User: What is the target?

Advisor: It is a bacterial protein annotated as containing an F420-non-reducing hydrogenase iron-sulfur subunit D domain. The binding site spans a helix face, a strand and nearby loops.

User: The target sequence is: MNSWHRKRPILAFFCNWAPYRCYLELGQSGMVLPYSICPIKVMCAGRLDTAIVLSAFEKGAEGVVIIGCKEKECRYGPGPGQAKKISETIRGLMHILGLEPERFSMVAFSYNEKNRLFKEMKSFAKTLSKLGKSPFALD

The starting design, a 68-residue minibinder, is: PILLTAKTLKEARAKATRIAKRLNTKDIEYNPFYYEEDGERVVDVIRFDKNSDSMENPYVYEIKYYDD

Computed backbone of the complex, before any changes:
Amino acid sequence: MNSWHRKRPILAFFCNWAPYRCYLELGQSGMVLPYSICPIKVMCAGRLDTAIVLSAFEKGAEGVVIIGCKEKECRYGPGPGQAKKISETIRGLMHILGLEPERFSMVAFSYNEKNRLFKEMKSFAKTLSKLGKSPFALD
Amino acid sequence: PILLTAKTLKEARAKATRIAKRLNTKDIEYNPFYYEEDGERVVDVIRFDKNSDSMENPYVYEIKYYDD
């Protein structure tokens, strides 16, 4: 959470395999996003602790995206299915906390999809801009 | 992070690439990430552990540049 002191704190969790490769290639290509993000690489999105995601929102994150592997490209096998369950749990808890569901996104990426990553991250930022500040954002 | 400047995007990219090459190891990967926000043009150099989760503040350099 230390790097999200920026104007629009957005956390992006990248699975180590295809999603992280897309992230690396986006940066290496010099593609410029219209906002900063806090990138977090995890070995498997299916093992991500829901408490970490909720803590991010409680600390004022405006949006969280989990970028996971597609079903057949997961090195750990059940990762995509587990990430889907984690996402469902997160959305339910967000509802209880009064957070707009659009502040959380879960998407799957394959190798060689850096252009798609660029477009989807821009789209996510546009959605968050319409929602405004997090209900938990500091004054 | 360590704050740097560059005149152009090309210069900022060269600096970020050179920094990443110098700092990379078999276990640690540094990668540039480019953004423009509120009129500021920036490339961050971000640190990642190759073999485990990278959950901490990842950026080590931030380079502001002024021209395309």
């Amino acid at each position: 959470m230390n790097s999200w002191h920026r104007k629009r704190p957005i956390l992006a969790f990248f699975c180590n395999w295809a999603p992280y490769r897309c992230y690396l290639e986006l940066g290496q290509s010099g593609m410029v996003l219209p906002y900063s993000i806090c990138p977090i690489k995890v070995m498997c999105a299916g093992r991500l602790d829901t408490a970490i995601v909720l803590s991010a929102f409680e600390k004022g994150a405006e949006g969280v995206v989990i970028i996971g592997c597609k079903e057949k490209e997961c090195r750990y096998g059940p990762g995509p299915g587990q990430a889907k369950k984690i996402s469902e749990t997160i959305r339910g808890l967000m509802h209880i906390l009064g957070l707009e569901p659009e502040r959380f996104s879960m998407v799957a990426f394959s190798y060689n999809e850096k252009n798609r990553l660029f477009k989807e991250m821009k789209s996510f930022a546009k959605t968050l801009s319409k929602l405004g500040k997090s209900p938990f954002a500091l004054d | 992070p360590i704050l740097l400047t560059a005149k152009t995007l090309k210069e900022a990219r060269a600096k970020a690439t050179r920094i990443a090459k110098r700092l990379n190891t078999k276990d640690i990967e540094y990668n540039p990430f480019y953004y423009e926000e509120d009129g500021e043009r920036v490339v961050d150099v971000i640190r990642f552990d190759k073999n485990s989760d990278s959950m901490e503040n990842p950026y080590v350099y931030e380079i502001k540049y002024y021209d395309d």

How is each candidate judged?

Advisor: It is compared with the reference, the best design so far. All structures and binding effects here come from computation, not experiment.

User: What happens with D49E and S54L together?

Advisor: The pair is predicted to be strongly deleterious. In the reference, binder Asp49, on the third strand, and Ser54, in the following loop, hydrogen-bond to target Lys41 through their backbones. The candidate has no reliable placement on the target. Larger side chains may disturb that backbone geometry, but the two effects cannot be separated.

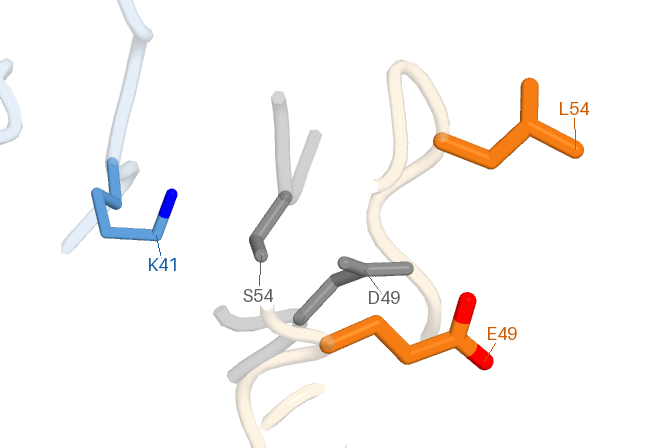
D49E and S54L near target Lys41, overlaid on the reference pose, with old side chains gray, new ones orange and target residues blue. Each close-up shows one of several predicted models, with close polar atoms joined by dashes; only those that persist from model to model count as bonds in the text.

User: What about Y35D, on the second strand?

Advisor: The modelled interaction gets much weaker. Binder Tyr35 rests against target Tyr35 and Ser36, and with aspartate there the docking becomes uncertain. A short, charged group probably cannot replace the ring's broad contact surface.

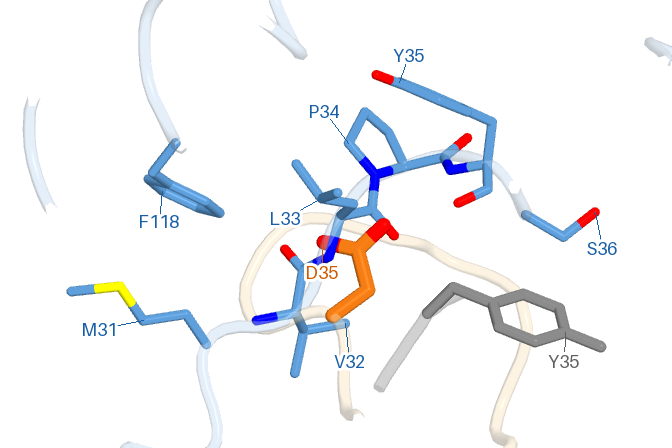
Y35D overlaid on the reference pose, near target Leu33, Tyr35 and Ser36.

User: And F48Y, on the third strand?

Advisor: It is expected to hurt badly. Binder Phe48 sits among target Tyr20, Tyr23, Pro39 and Lys41. Tyrosine adds only a hydroxyl, yet no dependable complex emerges, suggesting that this pocket accommodates a polar tip poorly.

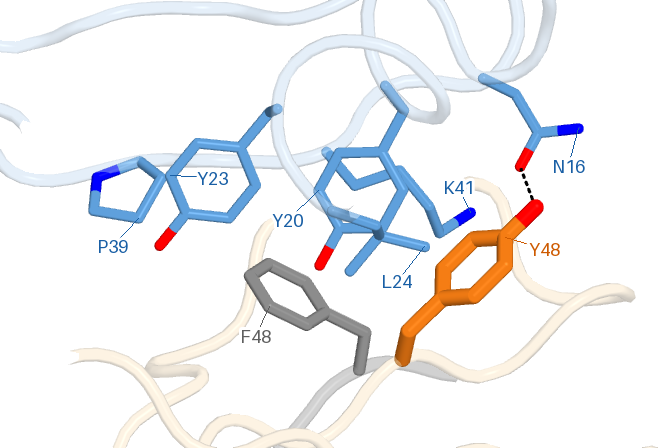
F48Y among target Tyr20, Tyr23, Pro39 and Lys41.

User: How do E29L and E36I fare, both on the second strand?

Advisor: They come out far behind in the prediction. Binder Glu29 hydrogen-bonds to target Tyr20 and touches Leu24, while binder Glu36 pairs backbones with target Leu33. Leucine cannot make glutamate's side-chain hydrogen bond, but the candidate's position is unresolved and either mutation could be responsible.

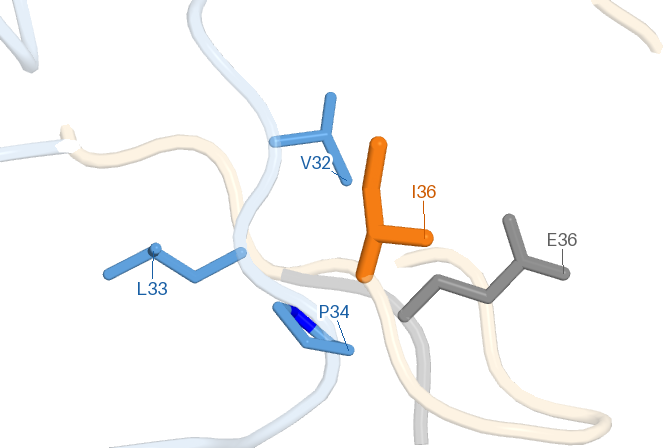
E36I overlaid on the reference pose, near target Val32, Leu33 and Pro34.

User: What does the loop mutation N51V do?

Advisor: This candidate is predicted to bind much more weakly, with no trustworthy binding mode. Binder Asn51 only grazes target Met43, so contacts do not explain it. Asparagine may support a turn that branched valine fits poorly.

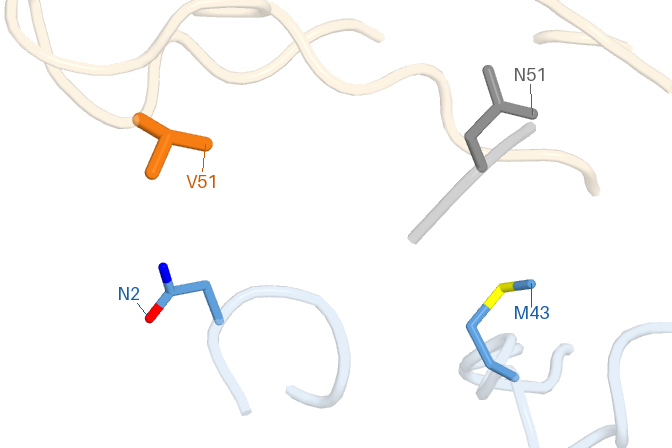
N51V overlaid on the reference pose, near target Asn2 and Met43.

User: What about R13M with P58V?

Advisor: Together they are predicted to be highly deleterious. Binder Arg13, in the helix, hydrogen-bonds to the backbone of target Gln28, and binder Pro58, in the loop, lies against target Pro39. The mutations remove a hydrogen-bond donor and a rigid ring. The resulting placement is uncertain, and neither change is isolated.

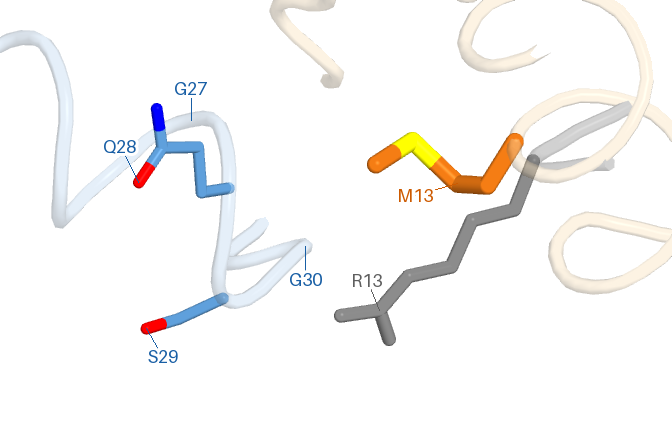
R13M overlaid on the reference pose, near target Gly27, Gln28, Ser29 and Gly30.

User: And N57P, in that loop?

Advisor: It is predicted to be beneficial and becomes the reference. Binder Asn57 only brushes target Asn2, and proline makes no persistent contact here. The binder even loses Arg13's hydrogen bond, Met55's contact with target Ile40 and Pro58's with target Pro39, with Pro58 now lying against target Cys38. Contacts do not account for the gain; consecutive prolines may stiffen the loop in a useful shape.

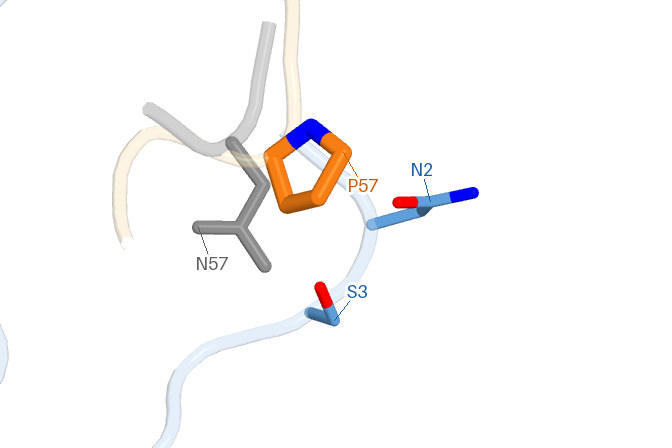
N57P near target Asn2 and Ser3.

User: How does S54D with P58V compare?

Advisor: The modelled interaction gets far weaker, and the binder has no well-defined position. In the reference, binder Ser54 pairs backbones with target Lys41 and Pro58 touches target Cys38. Both positions have appeared in earlier unfavorable pairs, hinting at a sensitive loop without singling out either.

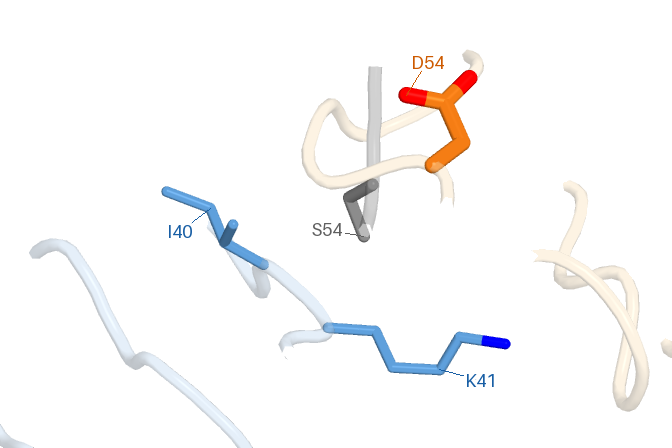
S54D beside target Ile40 and Lys41.

User: What about P58I with E62G?

Advisor: This combination is expected to hurt greatly. Binder Pro58 contacts target Cys38, and Glu62, on the fourth strand, forms a salt bridge with target Arg6. Isoleucine relaxes proline's backbone constraint, while glycine removes the charge and tends to destabilize strands. Either might explain why no convincing complex forms.

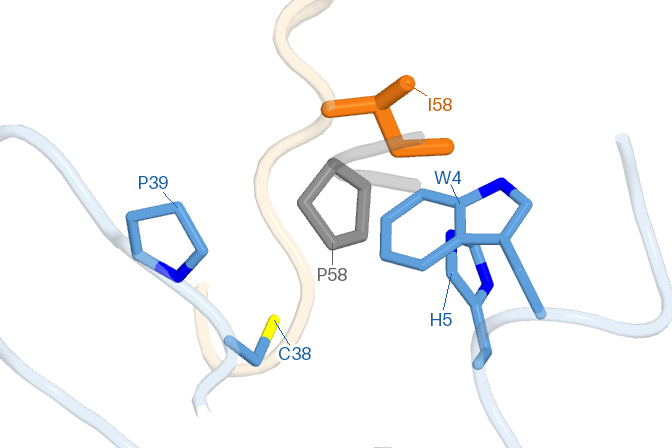
P58I near target Trp4, His5, Cys38 and Pro39.

User: And Y35P?

Advisor: Much weaker binding is predicted. Binder Tyr35 now hydrogen-bonds to target Arg6 and lies against Arg6, Tyr35 and Ser36. Proline leaves the docking unsettled, plausibly because it removes the aromatic surface and distorts a strand that pairs with the target.

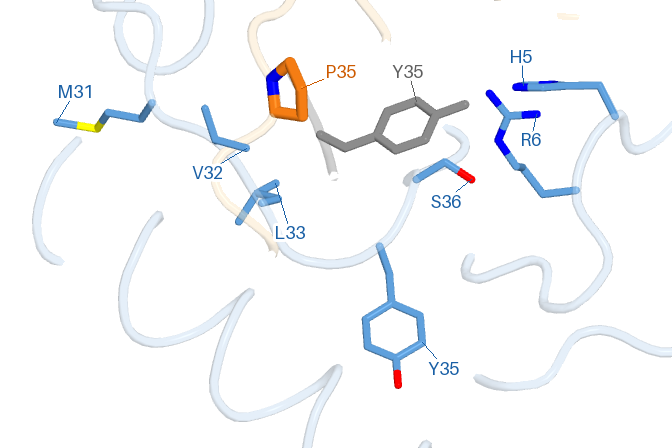
Y35P overlaid on the reference pose, near target Arg6, Tyr35 and Ser36.

User: What does E37Y do, further along that strand?

Advisor: It is predicted to be neutral, so the reference stays. Binder Glu37 touches target Tyr35, and tyrosine extends this to Arg6 and Ser36. Binder Tyr35 also gains a hydrogen bond to target Tyr23 and contact with Ile37. More contact does not necessarily improve the prediction.

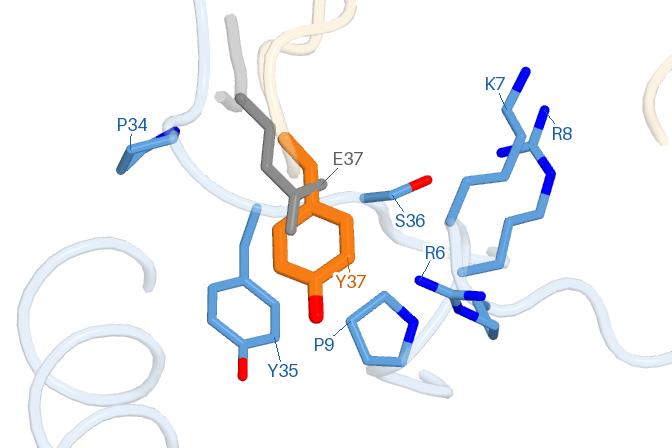
E37Y near target Arg6, Tyr35 and Ser36.

User: How about P32N with E62L?

Advisor: The candidate comes out behind in the prediction. Binder position 32, on the second strand, skims target Gly27 and Gln28 with either side chain. Leu62 touches target His5 in place of the salt bridge to Arg6. Binder Met55 regains target Ile40, but Glu29 loses target Leu24, and Asn31 loses hydrogen bonds to target Leu24 and Gln28. The lost polar contacts may matter, though neither mutation is isolated.

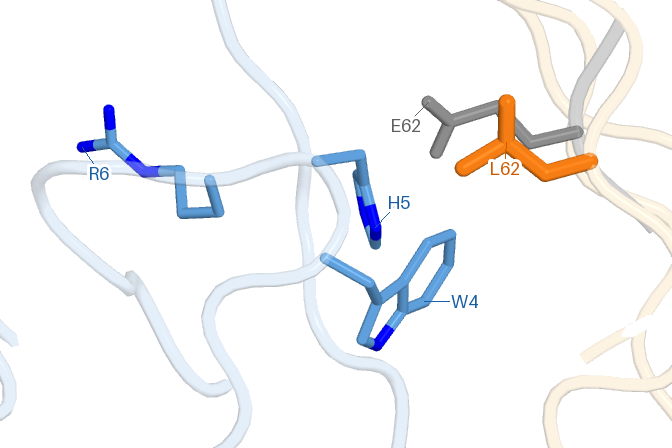
E62L near target Trp4, His5 and Arg6.

User: And F33K with D49P?

Advisor: They are predicted to be severely deleterious, leaving no credible placement. Binder Phe33, on the second strand, covers target Tyr23, Leu24 and Gly27, while Asp49's backbone bonds to target Lys41. Lysine brings charge to a largely nonpolar patch and proline removes a backbone NH, so both are plausible causes.

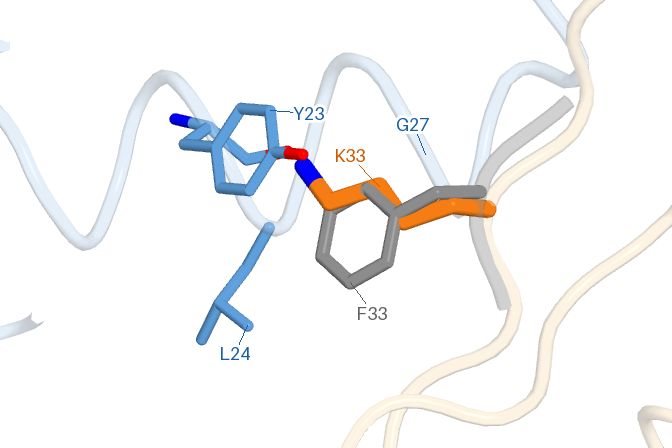
F33K overlaid on the reference pose, near target Tyr23, Leu24 and Gly27.

User: What happens with F48R?

Advisor: It falls far behind in the prediction. Arginine keeps Phe48's contacts with target Tyr20 and Lys41 and adds hydrogen bonds to Asn16, but loses Tyr23 and Pro39 and puts a positive charge near Lys41. Binder Glu29 loses its contacts with target Tyr20 and Leu24, and Asn31 its bond to Leu24. Gains at binder Tyr35, Glu37 and Glu40 do not compensate. Repulsion and poorer nonpolar packing are likely contributors.

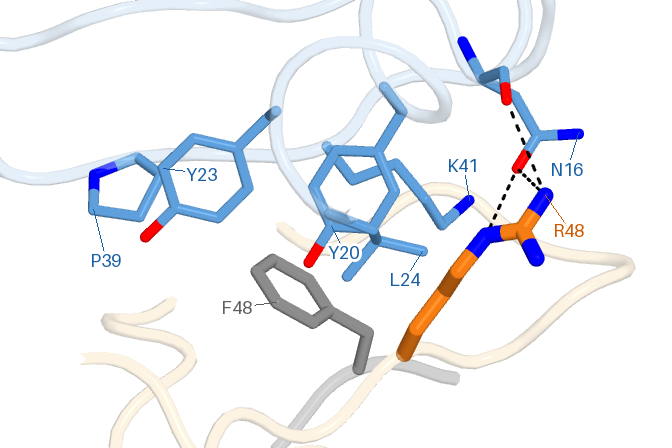
F48R among target Asn16, Tyr20, Tyr23, Pro39 and Lys41.

User: And F48M?

Advisor: The modelled interaction is about unchanged, and the reference stays. Methionine retains target Tyr20, Pro39 and Lys41 but not Tyr23, and binder Pro58 regains target Pro39. Binder Glu29 and Asn31 suffer the same losses as with arginine, so those alone are unlikely to explain that result. The pocket seems to need nonpolar bulk more than a ring.

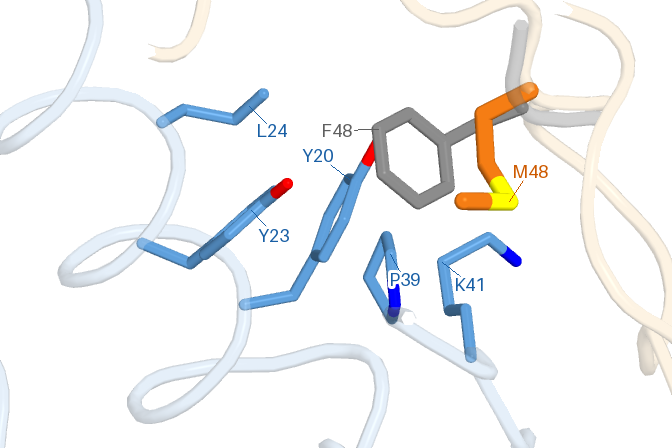
F48M among target Tyr20, Tyr23, Pro39 and Lys41.

User: What about N31W, on the second strand?

Advisor: It is predicted to bind more weakly. Binder Asn31 touches target Leu24 and hydrogen-bonds to its backbone and to Gln28. Tryptophan leans on both residues without those bonds, and binder Glu29 loses contact with Leu24. A small polar group seems to suit this spot better.

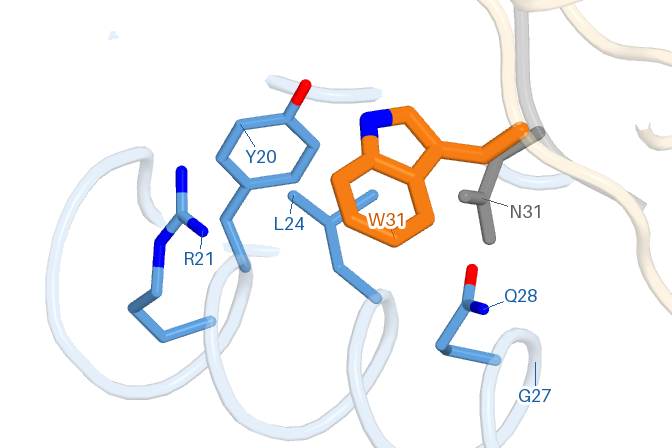
N31W beside target Leu24 and Gln28.

User: How do L3R and I46E fare?

Advisor: The pair comes out ahead in the prediction and becomes the reference. On the first strand, binder Leu3 has no lasting contact, and arginine just reaches target His5. On the third, Ile46's contact with target Pro39 gives way to a hydrogen bond from Glu46 to target Tyr23. Binder Tyr35 also bonds to Tyr23, Glu36 pairs backbones with target Tyr35, and Glu37 touches target Pro34. Meanwhile, binder Asn31 loses its hydrogen bonds and Tyr35 loses target Ser36. Glutamate suits a tyrosine hydroxyl, but neither mutation can take the credit alone.

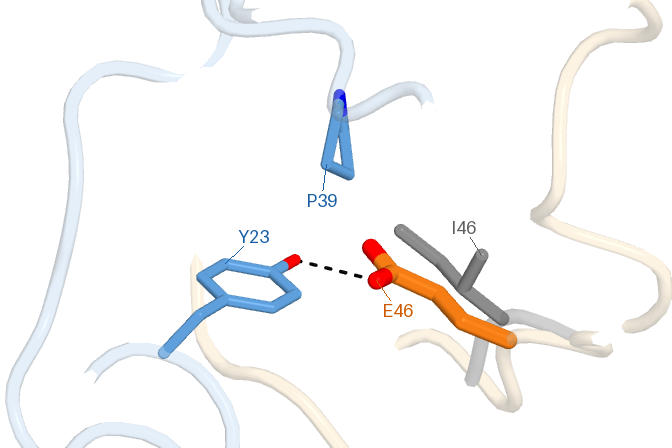
I46E near target Tyr23 and Pro39.

User: What about F33E with E62Q?

Advisor: Together they are expected to hurt substantially, and the docking is unreliable. Binder Phe33 covers target Tyr23, Leu24 and Gly27, while Glu62 now touches and hydrogen-bonds to target Tyr35. Glutamine could keep such a bond, making a charge on the nonpolar patch the likelier cause, though this is not isolated.

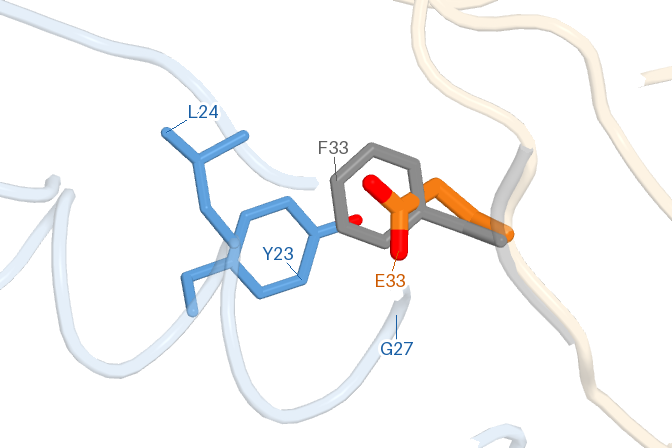
F33E overlaid on the reference pose, near target Tyr23, Leu24 and Gly27.

User: And Y35F?

Advisor: It is predicted to bind more tightly and is carried forward. Phenylalanine keeps binder Tyr35's contacts with target Leu33 and Tyr35, giving up the hydrogen bond to Tyr23. Binder Glu46 now also nestles against Tyr23, while binder Tyr59 loses target Cys38. Alongside the aspartate and proline results, this suggests that the ring matters and the hydroxyl is dispensable, at least with Glu46 present.

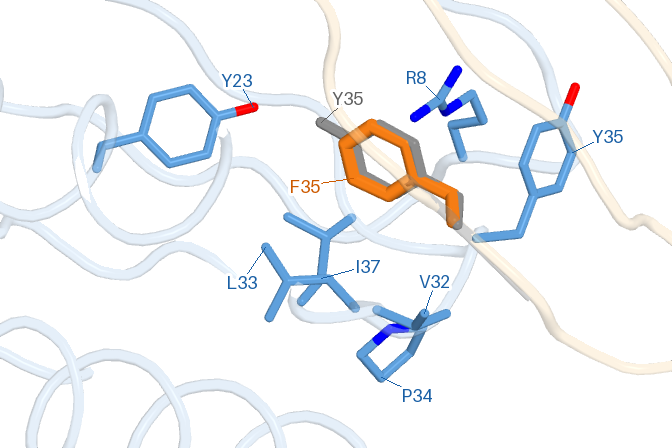
Y35F near target Tyr23, Leu33 and Tyr35.

User: Which design is best overall?

Advisor: The one carrying L3R, Y35F, I46E and N57P. It is predicted to bind much more tightly than the starting design, with a confidently modelled interface.

Its sequence is: PIRLTAKTLKEARAKATRIAKRLNTKDIEYNPFYFEEDGERVVDVERFDKNSDSMEPPYVYEIKYYDD

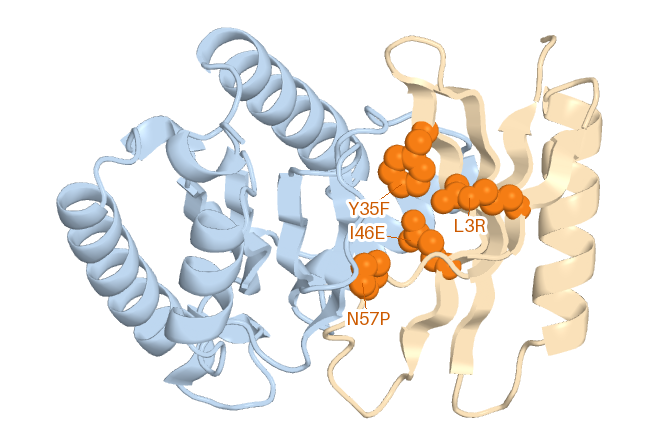
The final complex, with the target pale blue, the binder pale orange and side chains that differ from the start as orange spheres.

User: What does this target want from a binder?

Advisor: The predictions favor nonpolar side chains on a framework of backbone hydrogen bonds. Binder Tyr34 and Glu36 pair with the target backbone at Leu33 and Tyr35, while binder Asp49, Ser52 and Ser54 hold target Lys41 through their backbones. Binder Phe33 covers target Tyr23, Leu24 and Gly27, and Phe35 meets target Leu33 and Tyr35. Position 48 takes phenylalanine or methionine beside target Tyr20 and Lys41.

Around these, the best model places acidic side chains: binder Glu29 and Glu46 bond to target Tyr20 and Tyr23, Glu40 forms a salt bridge with target Lys7, and Asp44 and Glu62 do so with target Arg8. Proline is favored at binder position 57, which in this model touches target Ser3, Trp4 and Cys38. Position 37 tolerates tyrosine.

The predictions argue against tyrosine or arginine at binder position 48, aspartate or proline at 35, tryptophan at 31 and valine at 51. Charge at 33 and replacements of Asp49, Ser54, Pro58 or Glu62 also look risky, though that evidence comes only from paired mutations.